The target was the ribosomal silencing factor RsfS from Acidobacteriota.

Target sequence: MDAEIFSRLQKVVAAMEAKKAYHLLALDVSGKTSIADAFVLCSVASSRQAQAVADEVDRVLAQAGVHALSVEGYLHGTWILMDYGDFVLHIFQEDRREYYGLERLWGDAPDITAALRPPQSL

Starting minibinder sequence: MTEEEFLDFAGPHARTEVQVIIEMAKAISNGNYTLTADSDTKGTLKADDLELVIDKSKKEAVVKYKGNTEIWELR

Co-folded model of the target and the binder:
Amino acid sequence: MDAEIFSRLQKVVAAMEAKKAYHLLALDVSGKTSIADAFVLCSVASSRQAQAVADEVDRVLAQAGVHALSVEGYLHGTWILMDYGDFVLHIFQEDRREYYGLERLWGDAPDITAALRPPQSL
Amino acid sequence: MTEEEFLDFAGPHARTEVQVIIEMAKAISNGNYTLTADSDTKGTLKADDLELVIDKSKKEAVVKYKGNTEIWELR
């Protein structure tokens, strides 16, 4: 994985955790789809929390000069997609995540979540 | 209509999000899904329980799946 993308994903995971998102899952989907190189999924309990997660990710990446190409679903906060080109973020209320089942679509993609967390991502 | 024609219809600001829905449709339907131009401003993806309707006049994309609805505002 490109070191620049990896660094940005580390910031994303930290931002998601800072806003108490849970069930974080980062998938290396390069070679699995043309959509992006990575998907990062997380779960939230409310639309307000979903918006807070999205705002924190936007804030942290903007400090590094990285801006989303598009954001969809922010207003309703049940499923927010943030498109950064090289990676796409999915912020779900948990019941919607189970219904849509996106992670099953790329279930054979490498799980890189542990590599992105502070204890293992030194 | 083709996948690429439908993505072009959706526009540059929703292309990635619509691609995600198309990939869901392929998996749900085992490749048996439809993409239709209902009008110059409205297009529909349908696959089993999944439906996406793009309405460019309303600047809206509505996803329906198993009784759940997502509303995406297009720019």

All structures and binding effects reported here were computed, not measured.

## Mutant 1: His13Lys

His13Lys altered a binder loop residue whose backbone hydrogen-bonded to target Ser70. Under this substitution, predicted affinity hardly moved, and the starting design was retained. Lys13 made the same bond, which probably tolerated the change because it came from the main chain. Binder Ala27 also gained contact with target Leu105.

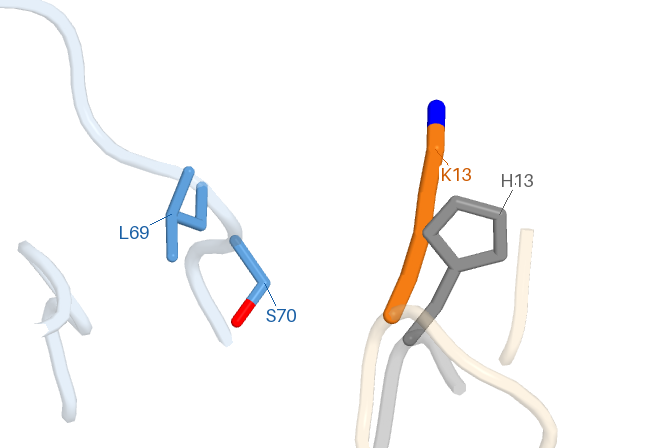
His13Lys near target Leu69 and Ser70, with the old side chain in gray, the new one in orange and target residues in blue. Here and below, any dashes link polar atoms that lie close in one sampled model; a bond that most other predictions lack is treated as absent in the text.

## Mutant 2: Glu70Met

Glu70Met replaced a binder strand residue that formed a salt bridge with target Arg96, hydrogen-bonded to Thr78 and Tyr100, and lay against Trp79 and Tyr100. In this mutant, the modelled interaction was weakened, so glutamate was kept. Met70 could not be placed reliably, but loss of the carboxylate's polar bonds was a likely cause.

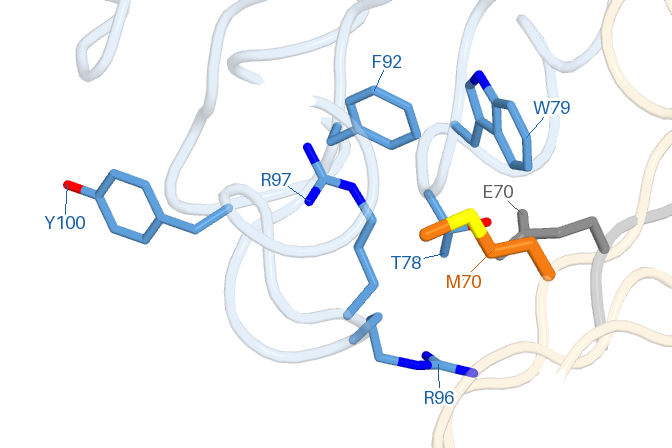
Glu70Met with target Thr78, Trp79, Arg96 and Tyr100.

## Mutant 3: Thr16Asn

Thr16Asn changed a residue in the binder's second helix that touched and hydrogen-bonded to target Asp83. Computed binding strength was lower than for the starting design, and threonine stayed. Asn16 still bonded to Asp83 and now touched target Ile35, while binder Gln19 gained a hydrogen bond to target Ser34. These contacts did not explain the decline.

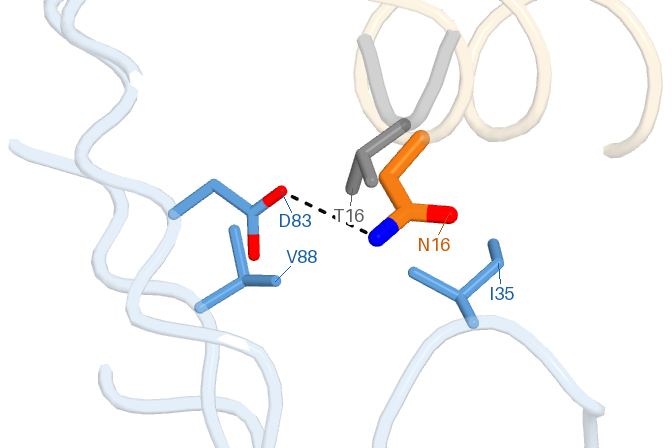
Thr16Asn with target Ile35, Asp83 and Val88.

## Mutant 4: Met24Ile

Met24Ile, further along that helix, replaced a side chain resting on a hydrophobic patch of target Trp79, Tyr100, Leu102 and Leu105. Predicted binding was higher, and this mutant became the best design so far.

Ile24 touched only Tyr100 and Leu102, while binder Ala27 reached Leu105. Binder Thr69 lost its backbone hydrogen bond to target Arg96, and binder Trp72 lost contact with target Trp79. The benefit may have come from a compact, branched side chain that had less flexibility to lose on binding.

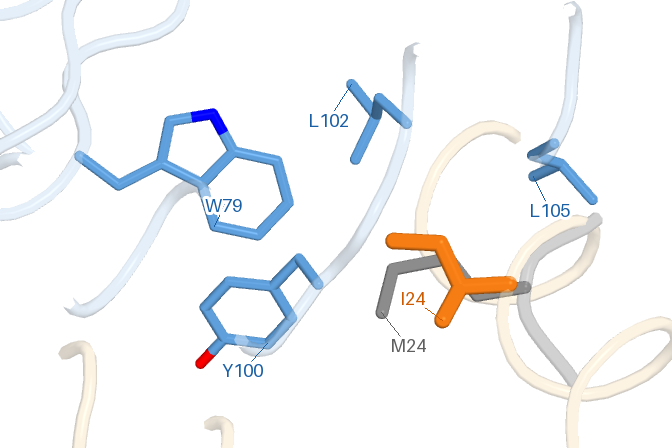
Met24Ile with target Trp79, Tyr100, Leu102 and Leu105.

## Mutant 5: Trp72Phe

Trp72Phe reduced the size of an aromatic binder strand residue that contacted target Glu72 and Leu81. Its computed effect was to improve binding, and it was carried forward alongside Met24Ile.

Phe72 lay against target Glu72, Gly73 and Trp79. Target Arg96 regained its bond to binder Thr69 and packed against binder Glu70. Binder His13 and Glu17 lost their hydrogen bonds to target Ser70, and Glu17 also left target Leu81. The smaller ring may have seated the strand well enough to outweigh these losses.

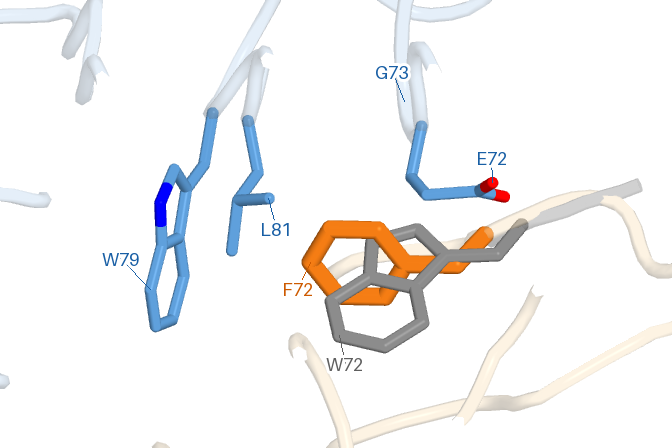
Trp72Phe with target Glu72, Gly73, Trp79 and Leu81.

## Mutant 6: Tyr65Leu

Tyr65Leu removed a ring, on the binder's preceding strand, that rested against target Tyr99 and Tyr100. Predicted affinity moved downward, and the substitution was dropped. Leu65 touched the same tyrosines, so the contacts alone gave no explanation, although an aliphatic side chain may have matched their rings less well.

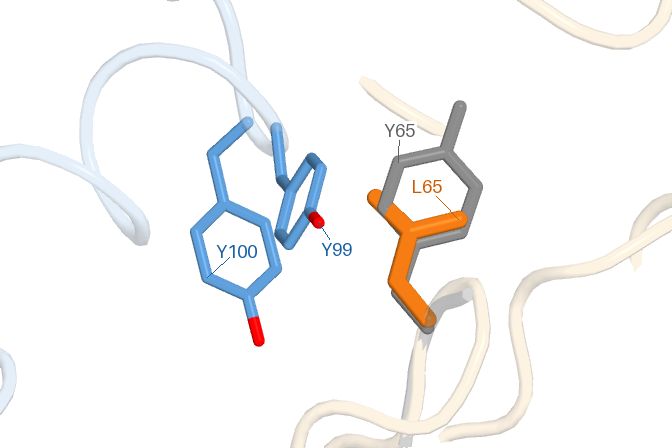
Tyr65Leu with target Tyr99 and Tyr100.

## Mutant 7: Glu70Arg

Glu70Arg reversed the charge of the binder residue that paired with target Arg96 and hydrogen-bonded to Thr78 and Tyr100. The modelled interaction was greatly weakened, and the mutant was discarded. The position of Arg70 was uncertain, but it probably both forfeited the carboxylate's bonds and repelled Arg96.

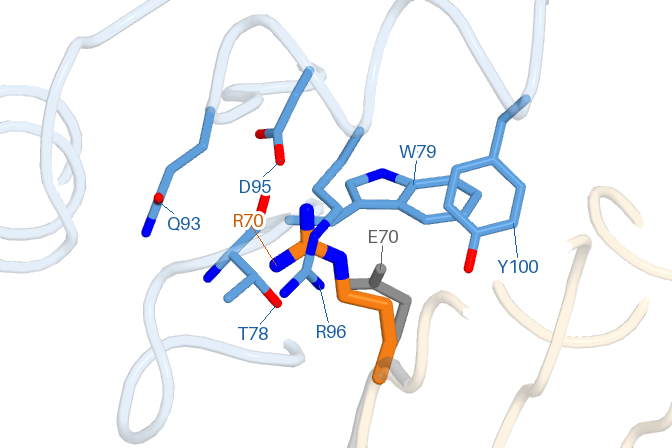
Glu70Arg laid onto the earlier design's pose, with target Thr78, Asp95, Arg96 and Tyr100.

## Mutant 8: Glu70Met

Glu70Met was tested again, now in the binder carrying Ile24 and Phe72, where glutamate still engaged target Thr78, Arg96 and Tyr100. Computed binding strength was far lower than for the best design so far, which was retained. No reliable pose emerged. A large penalty without charge reversal suggested that the carboxylate itself mattered.

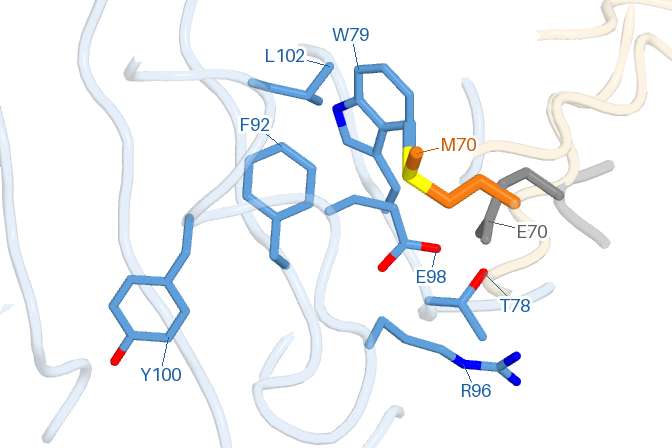
Glu70Met with target Thr78, Trp79, Arg96, Tyr100 and Leu102.

## Mutant 9: Glu73Val

Glu73Val changed a binder strand residue that leaned on target Leu75. Predicted binding was lower, and glutamate remained. Val73 only grazed target Glu72, so loss of the Leu75 contact was a plausible cause.

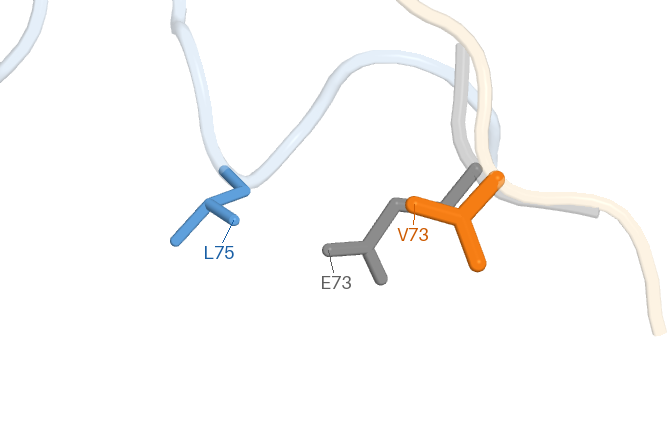
Glu73Val with target Leu75.

## Mutant 10: Glu70Phe

Glu70Phe put an aromatic ring in place of the binder carboxylate that linked target Thr78, Arg96 and Tyr100. The computed effect was to reduce binding sharply, and the substitution was not kept. Phe70 could not be positioned with confidence. Presumably no packing by the ring could replace the salt bridge and hydrogen bonds.

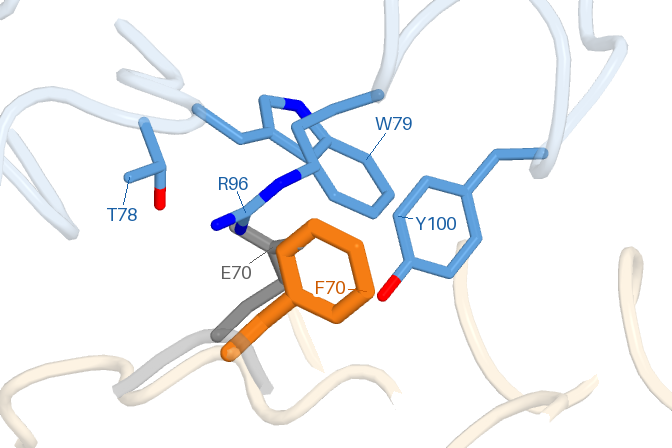
Glu70Phe laid onto the earlier design's pose, with target Thr78, Trp79, Arg96 and Tyr100.

## Mutant 11: Ile24Val

Ile24Val shortened the binder side chain that touched target Tyr100 and Leu102. Predicted affinity was essentially unmoved, and isoleucine stayed. Val24 contacted target Leu105 instead, and binder His13 recovered its backbone bond to target Ser70. The patch appeared to accept either compact, branched hydrophobic residue.

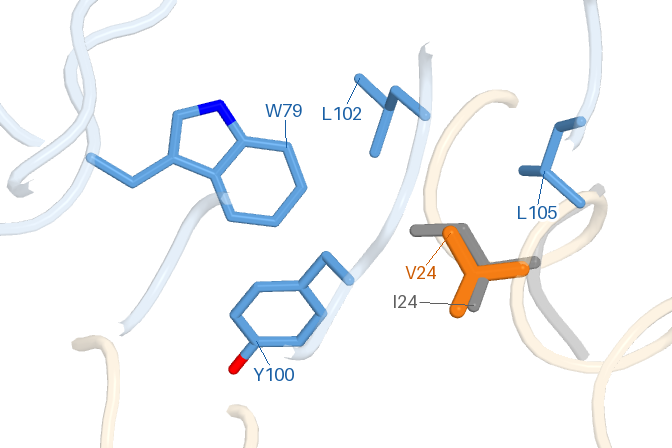
Ile24Val with target Trp79, Tyr100, Leu102 and Leu105.

## Mutant 12: Ala27Lys

Ala27Lys lengthened a binder helix residue that just brushed target Leu105. The modelled interaction was preserved at about the same strength, and the substitution was not adopted.

Lys27 hydrogen-bonded to the Leu105 backbone and lay against target Leu105 and Trp106. The binder shifted, its Thr16 gaining hydrogen bonds to target Glu72 and contact with Leu81. However, binder Val63 and Tyr65 left target Tyr100, and binder Asn68 no longer packed against target Arg96. These gains and losses may have cancelled.

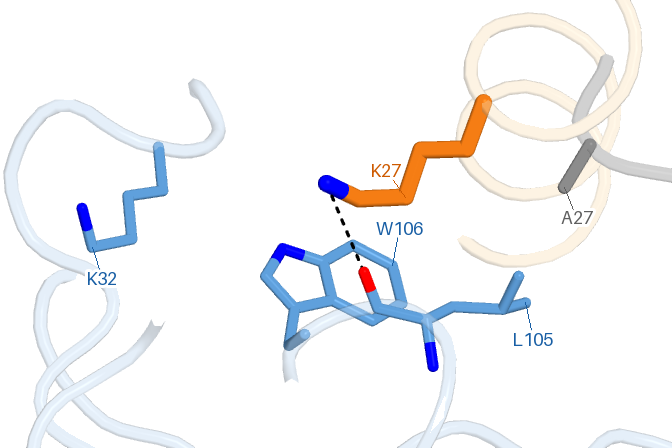
Ala27Lys with target Lys32, Leu105 and Trp106.

## Mutant 13: Glu17Met

Glu17Met removed the charge from a binder helix residue that sat against target Glu72, also negative. Predicted binding was higher, making this the best design so far. Met17 made only light contact with target Glu72 and Leu81, and binder His13 regained its backbone bond to target Ser70. Relief of charge repulsion seemed a likelier reason than new packing.

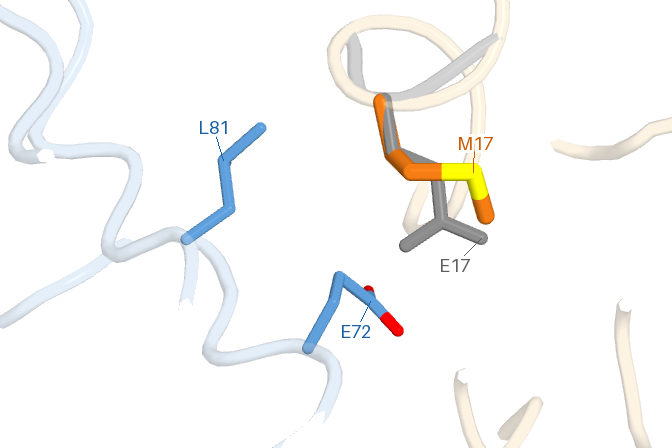
Glu17Met with target Glu72 and Leu81.

## Mutant 14: Glu73Met

Glu73Met placed a flexible, nonpolar side chain at the binder position touching target Leu75. Relative to the best design so far, it reduced computed binding and was dropped. Met73 merely skimmed target Glu72, and binder Thr69 lost its backbone bond to target Arg96, although binder Glu70 gained contact with target Trp79. As with valine, losing Leu75 may have contributed.

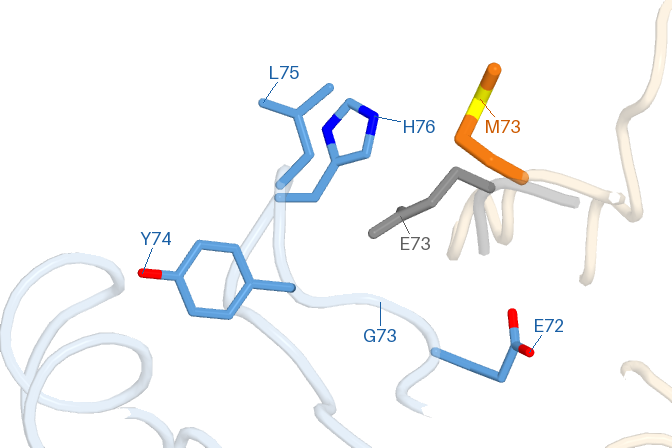
Glu73Met with target Glu72, Gly73, Tyr74, Leu75 and His76.

## Mutant 15: Tyr65Phe

Tyr65Phe removed the hydroxyl from the binder ring that met target Tyr99 and Tyr100. Predicted affinity did not move appreciably, and tyrosine was retained. Phe65 kept both contacts. Taken with the leucine mutant, this suggested that the ring mattered and the hydroxyl was dispensable.

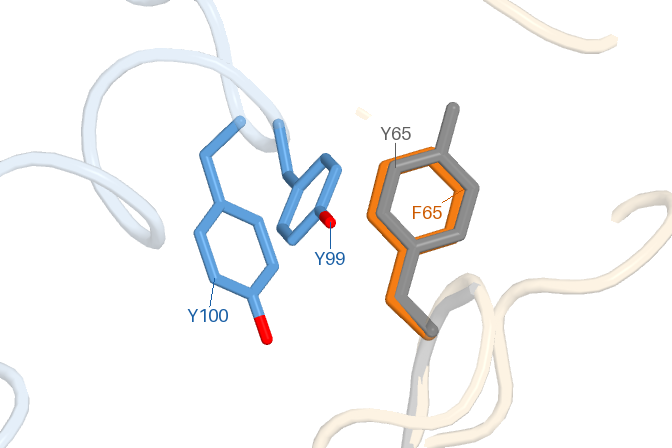
Tyr65Phe with target Tyr99 and Tyr100.

## Mutant 16: Ile24Arg

Ile24Arg introduced a positive charge at the binder position that now contacted target Trp79, Tyr100 and Leu102. The modelled interaction was much weakened, and isoleucine was kept. Arg24 hydrogen-bonded to the Tyr100 backbone but gave up the hydrophobic contacts and approached target Arg104. Binder Glu70 lost its hydrogen bond to Tyr100, while binder Thr16 gained contact with target Leu81. Lost packing and repulsion from Arg104 probably both contributed.

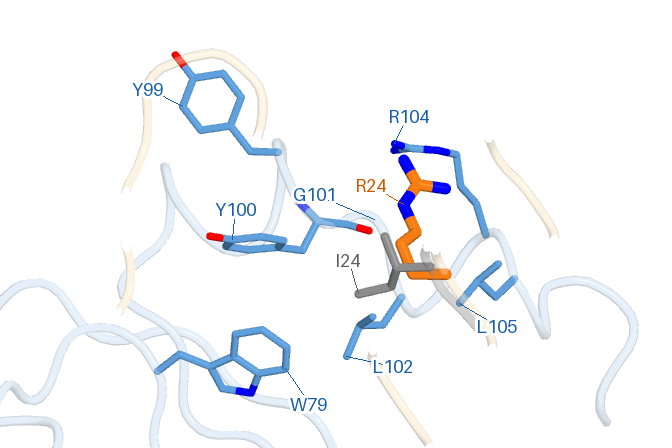
Ile24Arg with target Trp79, Tyr100, Leu102 and Arg104.

## Final design and target preferences

The best design overall combined Met24Ile, Trp72Phe and Glu17Met. It was predicted to bind far better than the starting design, and its interface was modelled with confidence.

Final sequence: MTEEEFLDFAGPHARTMVQVIIEIAKAISNGNYTLTADSDTKGTLKADDLELVIDKSKKEAVVKYKGNTEIFELR

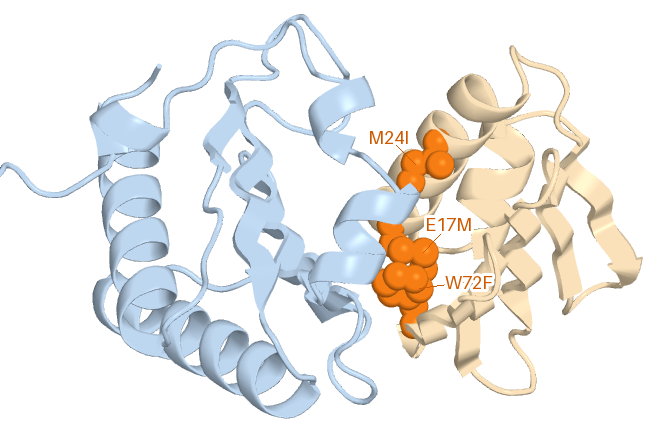
The whole final complex, with the target in pale blue, the binder in pale orange and the side chains that differ from the start as orange spheres.

The predictions favored a binder that kept Glu70 against target Arg96, Thr78 and Tyr100, and offered compact hydrophobic residues to the neighboring surface. Isoleucine or valine suited binder position 24, and phenylalanine was preferred to tryptophan at 72. Binder position 65 did best with an aromatic ring facing target Tyr99 and Tyr100, and position 17 with uncharged methionine beside target Glu72. Binder Thr16, at target Asp83, and binder Glu73, at target Leu75, outperformed the replacements tried.

Other parts of the modelled interface were never varied. These included binder Val20 and Ile21 on target Trp79, and binder Asn68 and Thr69 bonded to target Arg96.

The predictions argued most strongly against replacing the binder's Glu70 or placing arginine at its position 24. They also disfavored like charges facing each other across the interface, and did not reliably reward larger side chains or added contacts.